Mutating a nanobody against a Bacillales MarR-type helix-turn-helix protein

Target sequence: MNDENTVAHKLMIALRQLHRAQWQRSSEGNKPSEMTLMLSIGRHMKFKKEGPKVSEISRYLGLTPPTVTQLINSLEAKSMVERQADPTDRRVVRVLLTEQGKAVTRRAMVHRDASLQKLVEYLGEEESNQLADLLLKVHQFAQENPPPDLDRLQMNGDEKLD

Starting nanobody (VHH) sequence: QVQLVESGGGLVQAGGSLRLSCAASGSNEGFDSMGWYRQAPGKQRELVAVIDFLMPAFYADSVEGRSTISSDNAKNTVYLQLSSLKPEDTAVYYCNARLSKYRGGEEELDYWGQGTQVTVSS

This is the structural model for those sequences.
């Protein structure tokens, strides 16, 4: 019996291999970060008919406003999003999906759903349900037991988590 | 069958705070989102706050900066903390949960609680 190959080690390997899965590849000429931004706008608009502000997008993605602006510029140049002044305060800029952007995000969601369906067919329905249940338990564990801030473990205490 | 039960409503003085709770029961399915809407007399139901399990929380402009939504997935419960309450916050607050059966956003199942009254006196 050798404890060097524990179940914890097996989980680490499985998680790393999932992070490298090609599900995060570019789609229709858009980078993964650009697609994530477009999906966040589409999701926002399901709850609020007006598009999000740059500050809201920055919060949604965990990115700085300059980085968000760069992504918006790139997507605007591809006609995926457009900027509009807020109807009640012209100094506020909101970002919306164009019709082309809506079509691209819809196709991306269809592809993701199809990929998940293929996964269910591969694993089988019972095992897929068990996996979903376990992933939800892992999510709950992570919320109750936040991982240590790895940036705080670096030398000289370069703390970035507030 | 899914049931959403709200609690924590009541009468509060302006400037005060409330914590609303919503517990989901009767489902083994994970929701895409859970959140809070409100309806004042004579007005349409409007978003207050929602946790989207794929993205960070969304807040209505009217409560931004004075509200916090959080979740306890072990209890299948979401909480809404409202502070600096105003008479305009008087409404019935409804818990909502959404579950997507068909991706693409066009065929989502919405579940609603019966609502809890919040009254803010001046």
């Amino acid at each position: 019996m050798n404890d060097e190959n524990t179940v914890a080690h097996k989980l680490m390997i499985a998680l790393r291999q999932l992070h490298r899965a090609q599900w995060q590849r570019s789609s229709e000429g858009n980078k993964p970060s650009e697609m994530t931004l477009m999906l966040s706008i589409g999701r926002h608009m399901k709850f609020k008919k007006e598009g999000p502000k740059v500050s809201e997008i920055s919060r949604y993605l965990g990115l700085t406003p300059p980085t968000v602006t760069q992504l918006i510029n790139s997507l605007e140049a591809k006609s995926m999003v457009e900027r509009q002044a807020d109807p009640t305060d012209r100094r506020v800029v909101r970002v919306l999906l164009t019709e082309q952007g809506k079509a691209v995000t819809r196709r991306a969601m269809v592809h993701r759903d199809a990929s998940l369906q293929k996964l269910v067919e591969y694993l089988g329905e019972e095992e897929s349900n068990q996996l979903a249940d376990l992933l939800l338990k892992v999510h709950q564990f992570a919320q109750e037991n936040p991982p240590p801030d790895l940036d705080r473990l670096q030398m000289n205490g370069d703390e970035k988590l507030d | 069958q899914v049931q959403l039960v709200e609690s924590g409503g009541g009468l509060v003085q302006a400037g005060g705070s409330l914590r609303l709770s919503c517990a989901a029961s009767g489902s083994n399915e994970g929701f895409d989102s859970m959140g809070w809407y409100r309806q004042a007399p004579g007005k349409q139901r409007e978003l207050v706050a929602v946790i989207d399990f794929l993205m960070p929380a969304f807040y209505a402009d009217s409560v931004e900066g004075r509200s916090t939504i959080s979740s306890d997935n072990a209890k299948n419960t979401v909480y809404l903390q409202l502070s600096s309450l105003k008479p305009e916050d008087t409404a019935v607050y409804y818990c909502n949960a959404r579950l997507s059966k068909y991706r693409g956003g066009e065929e989502e199942l919405d579940y609603w609680g019966q609502g809890t009254q919040v009254t803010v006196s001046s």

The site was mostly helical. It included target residues from Arg43 to Tyr60, many of them basic or aromatic, and another stretch around Met109 and Asp113. Numbering ran sequentially along each chain, with no antibody scheme. All structures and outcomes were model predictions, and experiments might show otherwise. Each variant was compared with the reference, the best design up to that point.

1. Asp52Ile/Pro56Val/Tyr59Glu changed CDR2 of the starting binder, which had no reliable pose from which to read contacts. The mutations were predicted to render the binder less sticky toward the target. The variant could not be placed reliably either, leaving the decline unexplained.

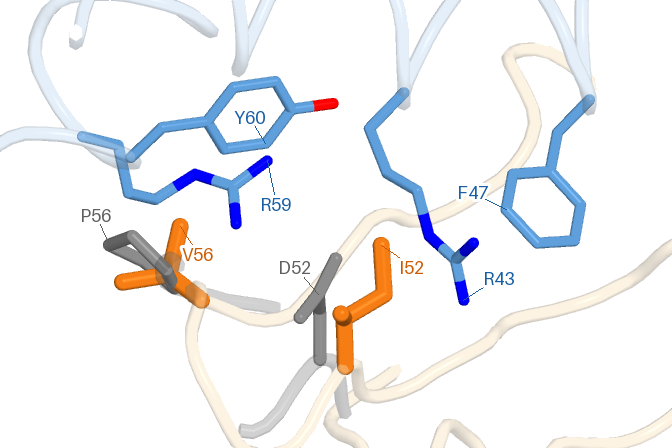
Asp52Ile and Pro56Val with target Arg43, Phe47, Arg59 and Tyr60, showing old side chains in gray, new ones in orange and target residues in blue. Throughout, dashed lines are the polar contacts of just the one model drawn; a bond that most other predictions lack is treated as absent in the text.

2. Ser33Asn/Arg103Phe enlarged a CDR1 residue and traded a CDR3 charge for a ring, both without known partners. The variant's predicted affinity probably sank below the reference. Its pose remained uncertain, so no contact accounted for this.

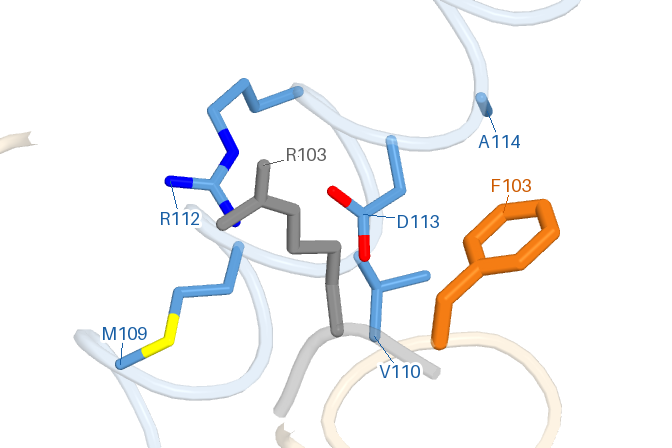
Arg103Phe with target Met109, Arg112 and Asp113.

3. Phe58Tyr/Arg103Phe paired the same CDR3 mutation with an added hydroxyl in CDR2, where contacts were still undefined. Modelled association was about on par with the reference. No dependable pose emerged, and the starting design stayed.

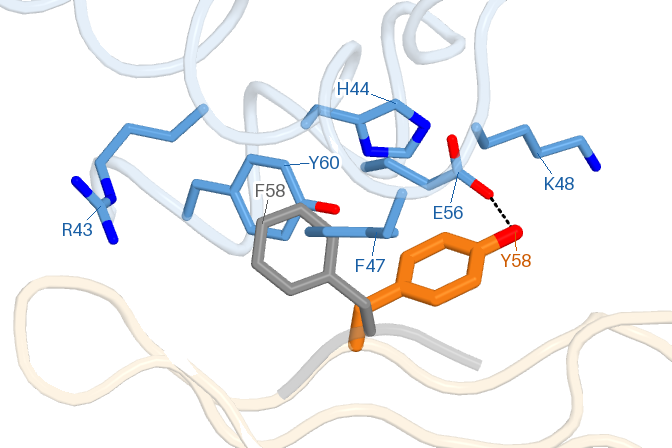
Phe58Tyr with target His44, Phe47 and Tyr60.

4. Pro56Asn/Phe58Tyr changed two CDR2 residues, neither with an established contact. With these mutations, binding was predicted to be far better, and the variant became the reference. A credible pose appeared, with binder Asn56 against target Tyr60 and binder Tyr58 among target His44, Phe47 and Tyr60. Removing proline may have let the loop seat its ring in this aromatic cluster. Tyr58 had brought no gain alongside Phe103, and Val56 none in variant 1, so the credit belonged to the pair.

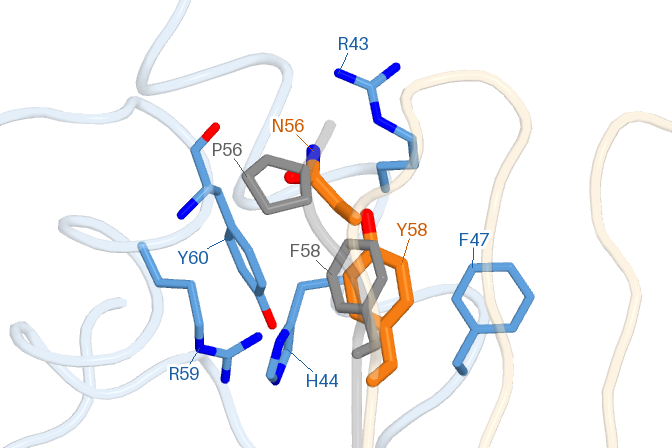
Phe58Tyr and Pro56Asn with target His44, Phe47 and Tyr60.

5. Leu54Asp/Tyr58Leu/Tyr59Lys replaced the binder's ring in that cluster, a leucine lying against target Arg43, and a tyrosine whose backbone hydrogen-bonded to target Lys48. Once these were introduced, the computed interaction weakened. In a shifted pose, binder Asp54 formed a salt bridge with Arg43 and Lys59 kept the backbone bond. Binder Leu58 touched target His44, Phe47 and Lys48, but both it and Asn56 lost target Tyr60, which may have outweighed the new charge pair.

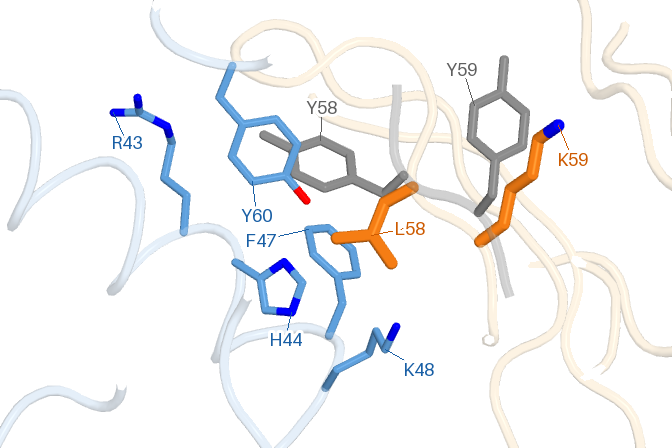
Tyr58Leu and Tyr59Lys with target His44, Phe47, Lys48 and Tyr60.

6. Ser33Phe/Asp52Tyr put rings in place of a serine resting on target Phe47 and an aspartate salt-bridged to target Arg43. The pair rendered the binder far less sticky in the prediction. Both rings touched Arg43 and Phe47, with Phe33 also reaching target Lys46 and Tyr52 reaching target Tyr60. However, the pose moved, the salt bridge vanished, and binder Leu47, Tyr59 and Asp61 all let go of target Lys48. Added bulk apparently made a poor substitute for these interactions.

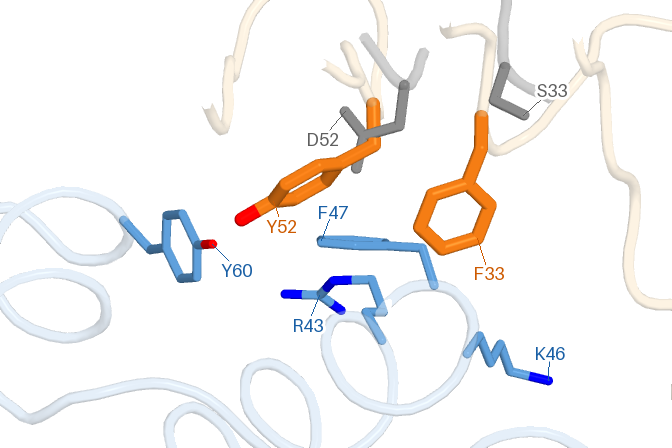
Asp52Tyr and Ser33Phe with target Arg43, Lys46, Phe47 and Tyr60.

7. Tyr58Phe/Ser100Tyr removed the hydroxyl from the binder's ring in the aromatic cluster and enlarged a serine that grazed target Lys46. Computed affinity probably fell below the reference. Binder Phe58 kept the same three partners, and Tyr100 only brushed target Asp113. Binder Asp32 even gained a salt bridge with Lys46, and Phe53 met target Arg43, so the contacts did not explain the decline.

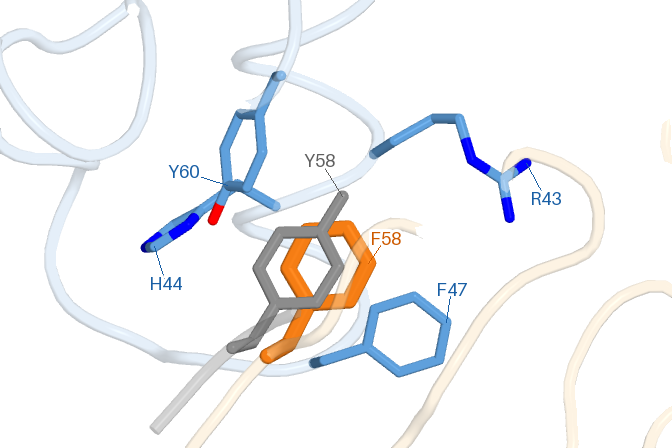
Tyr58Phe with target His44, Phe47 and Tyr60.

8. Arg103Ser/Gly104Ser changed two CDR3 residues that lacked stable contact with the target. Predicted association was roughly on par with the reference, which was retained. Binder Ser103 hydrogen-bonded to target Asp113 through backbone and side chain, while Ser104 skimmed target Met109 and Asp113. The pose shifted and framework salt bridges to target Arg94 and Lys53 broke, perhaps cancelling the gain.

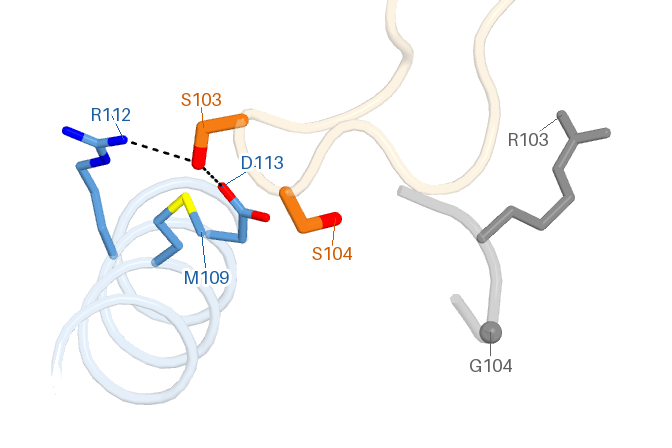
Arg103Ser and Gly104Ser with target Met109, Arg112 and Asp113, the old binder superimposed on the new pose.

9. Tyr58Arg/Tyr59Gln replaced the binder's ring among target His44, Phe47 and Tyr60, along with the neighbor backbone-bonded to target Lys48. With these mutations, binding was expected to be far poorer. The variant had no reliable pose. Arginine plausibly both gave up the ring packing and brought positive charge to an already basic surface, though its effect was not isolated.

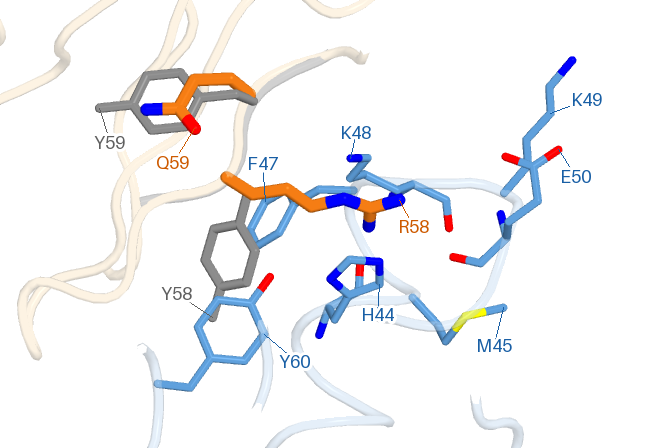
Tyr58Arg and Tyr59Gln with target His44, Phe47, Lys48 and Tyr60, the variant superimposed on the earlier design's pose.

10. Ala57Leu/Tyr58Ile changed the same ring and an alanine whose backbone hydrogen-bonded to target Arg59. Once the pair was introduced, the modelled interaction weakened. Binder Leu57 lost that bond and only grazed target Arg59 and Tyr60. Binder Ile58, like Leu58 earlier, met target His44, Phe47 and Lys48 but missed Tyr60, suggesting that an aliphatic side chain could not span the cluster.

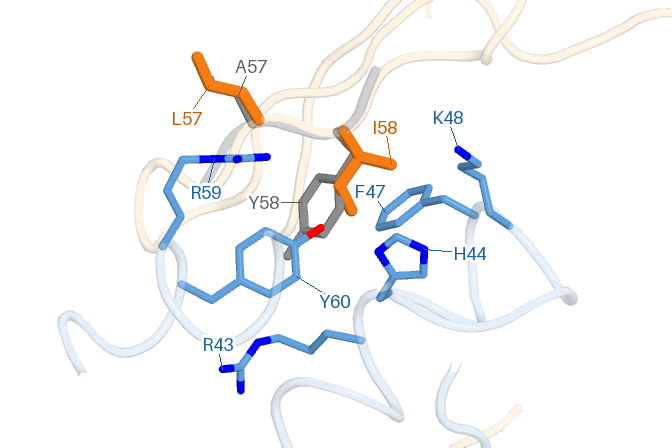
Tyr58Ile and Ala57Leu with target His44, Phe47, Lys48, Arg59 and Tyr60.

11. Asp52Thr/Ala57Ile replaced the binder residues that bridged to target Arg43 and bonded to target Arg59. The mutations were computed to render the binder far less sticky. Binder Ile57 preserved the backbone bond, but Thr52 lay against target Phe47 instead of Arg43, and binder Asn56 left target Tyr60. The missing charge pair was a likely contributor.

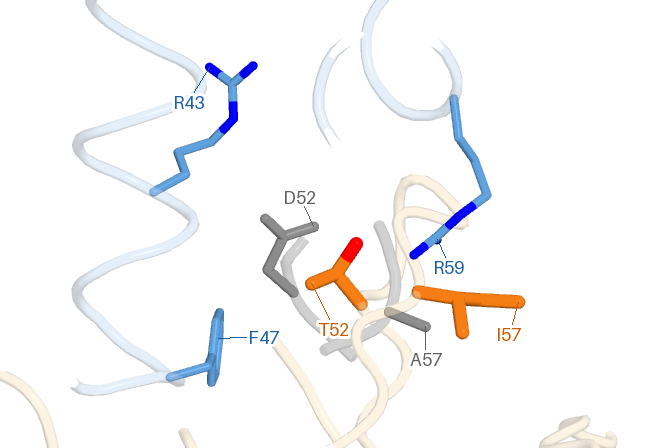
Ala57Ile and Asp52Thr with target Arg43, Phe47 and Arg59.

12. Asp52Ser/Ser100Gly shortened the binder's partner for target Arg43 and removed a side chain lightly touching target Lys46. Predicted affinity probably dropped below the reference. Binder Ser52 scarcely reached Arg43, Gly100 made no lasting contact, and binder Leu47 left target Lys48. A small, neutral hydroxyl seemingly could not stand in for the carboxylate.

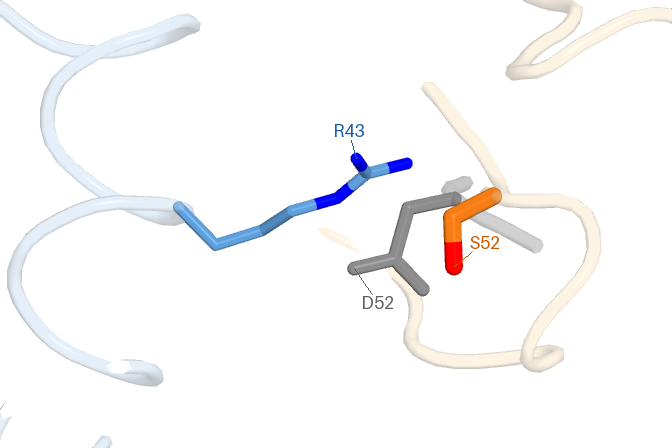
Asp52Ser with target Arg43.

13. Gly30Ile/Arg98Asn changed a CDR1 glycine without a stable partner and a CDR3 arginine that brushed target Lys46 and Phe47. Modelled association was favored over the reference, and this variant took its place. The pose shifted, with binder Ile30 against target Leu136, Asn98 and Ser100 hydrogen-bonded to Lys46, and Tyr102 on target Met109. Some contacts were lost, including the bond to target Arg59. New hydrophobic packing and less positive charge beside Lys46 could each have helped.

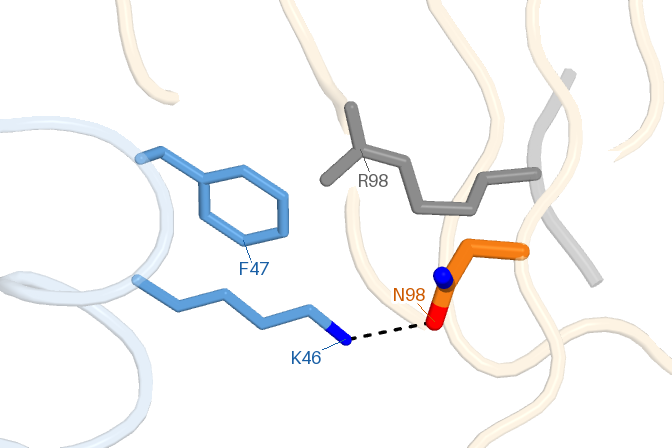
Arg98Asn with target Lys46 and Phe47.

14. Tyr102Arg/Glu106Asp replaced a ring lying on target Met109, Val110 and Asp113 and shortened a glutamate just touching target Arg106. With these mutations, predicted binding was comparable, and the reference stayed. Binder Arg102 only grazed Asp113, Asp106 had no steady partner, and binder Ser100 lost its bond to target Lys46. These contacts evidently contributed little, or were offset in some unseen way.

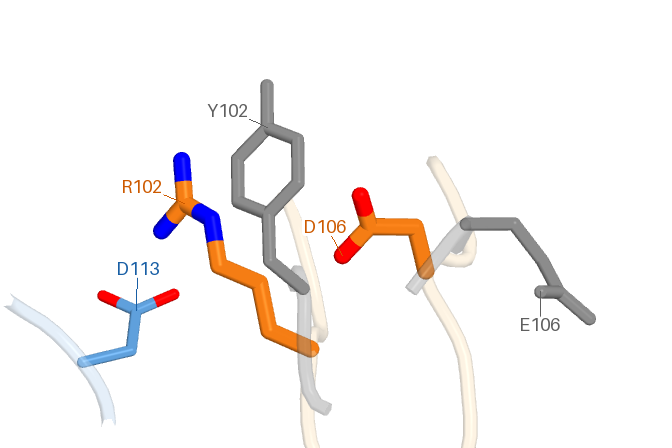
Tyr102Arg and Glu106Asp with target Asp113, the old binder superimposed on the new pose.

15. Tyr102Arg/Arg103Trp replaced the same ring and an arginine skimming target Asp113 and Gln117. Once they were introduced, the computed interaction persisted about unaltered, leaving the reference in place. Binder Trp103 rested on Asp113, Arg102 found no stable partner, and Ser100 again released target Lys46. One ring's packing may simply have replaced the other's.

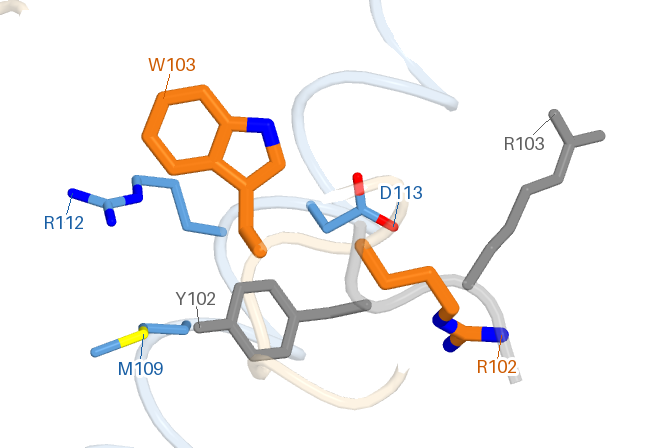
Arg103Trp and Tyr102Arg with target Met109, Arg112 and Asp113, the old binder superimposed on the new pose.

16. Asn98Ile/Tyr102Arg/Arg103Val changed those two CDR3 residues together with the asparagine bonded to target Lys46. The mutations were predicted to render the binder stickier, and the variant became the reference. Binder Val103 nestled against target Met109, Arg112 and Asp113 and made a backbone hydrogen bond to Asp113, with which Arg102 now formed a salt bridge. Binder Ile98 only brushed target Lys46 and Phe47, while binder Asp32 gained salt bridges to target Arg43 and Lys46. Arg102 had brought no gain in two earlier variants, so its new neighbors may have positioned it.

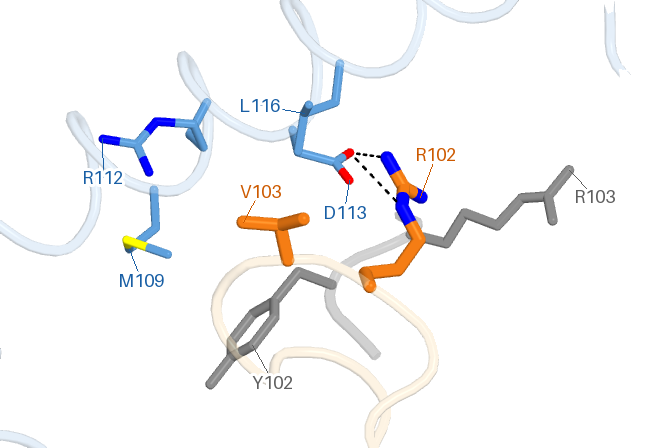
Arg103Val and Tyr102Arg with target Met109, Arg112, Asp113 and Leu116, the old binder superimposed on the new pose.

17. Asp52Ser/Phe53Thr/Tyr58Phe altered two binder residues lying against target Arg43, one of them salt-bridged, and the ring in the aromatic cluster. Predicted affinity probably sank far below the reference. Binder Ser52 hardly touched Arg43, Thr53 disengaged, and Phe58 met only target His44 and Lys48. The pose moved, costing the bridge from binder Asp32 to target Lys46 and the backbone bond to Lys48. Disturbing two anchors together likely unseated CDR2.

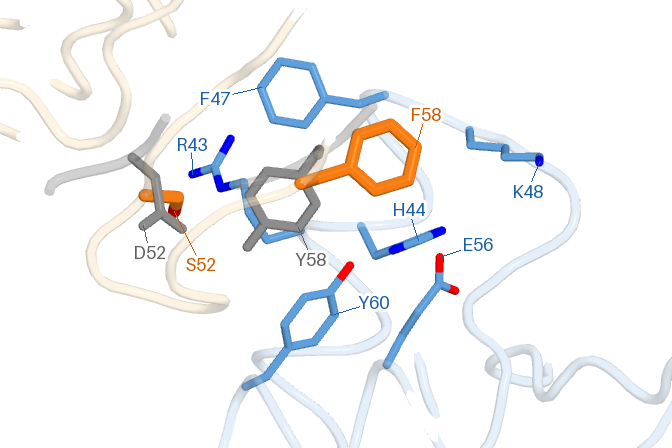
Tyr58Phe and Asp52Ser with target Arg43, His44, Phe47, Lys48 and Tyr60.

The best design was variant 16, which carried Gly30Ile/Pro56Asn/Phe58Tyr/Arg98Ile/Tyr102Arg/Arg103Val relative to the start. It had a confidently modelled interface and far better predicted binding than the starting nanobody.

Final sequence: QVQLVESGGGLVQAGGSLRLSCAASGSNEIFDSMGWYRQAPGKQRELVAVIDFLMNAYYADSVEGRSTISSDNAKNTVYLQLSSLKPEDTAVYYCNAILSKRVGGEEELDYWGQGTQVTVSS

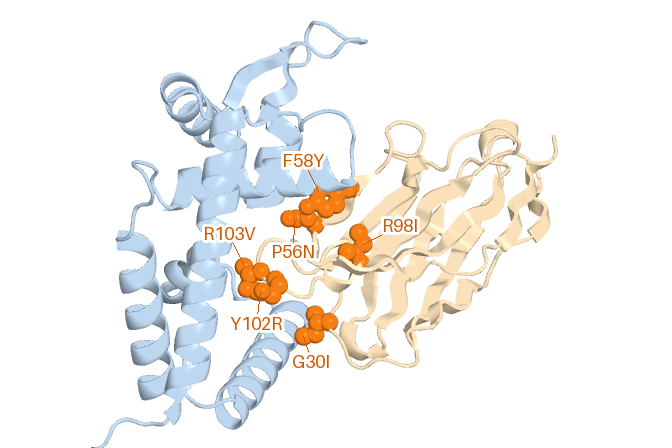
The final complex, with the target in pale blue, the binder in pale orange and side chains that differ from the start as orange spheres.

The predictions favored a binder that met the target's basic residues with acids and its aromatic cluster with a ring. Binder Asp52 paired with target Arg43, Asp32 with Arg43 and Lys46, Glu108 with Lys46, and Asp61 with Lys48. Binder Tyr58 spanned target His44, Phe47 and Tyr60, supported by Asn56 on Tyr60, Ser33 and Val50 on Phe47, Phe53 on Arg43, and the Tyr59 backbone on Lys48. Beyond this core, the favored design placed hydrophobic Ile30 on target Leu136, with compact Val103 and positive Arg102 together at target Asp113.

The predictions argued against removing the acid at binder position 52, adding bulk at 33 and 52 together, or replacing Tyr58, even with phenylalanine. Since mutations always came in groups, these preferences were inferred from combinations, and none was established for a single residue.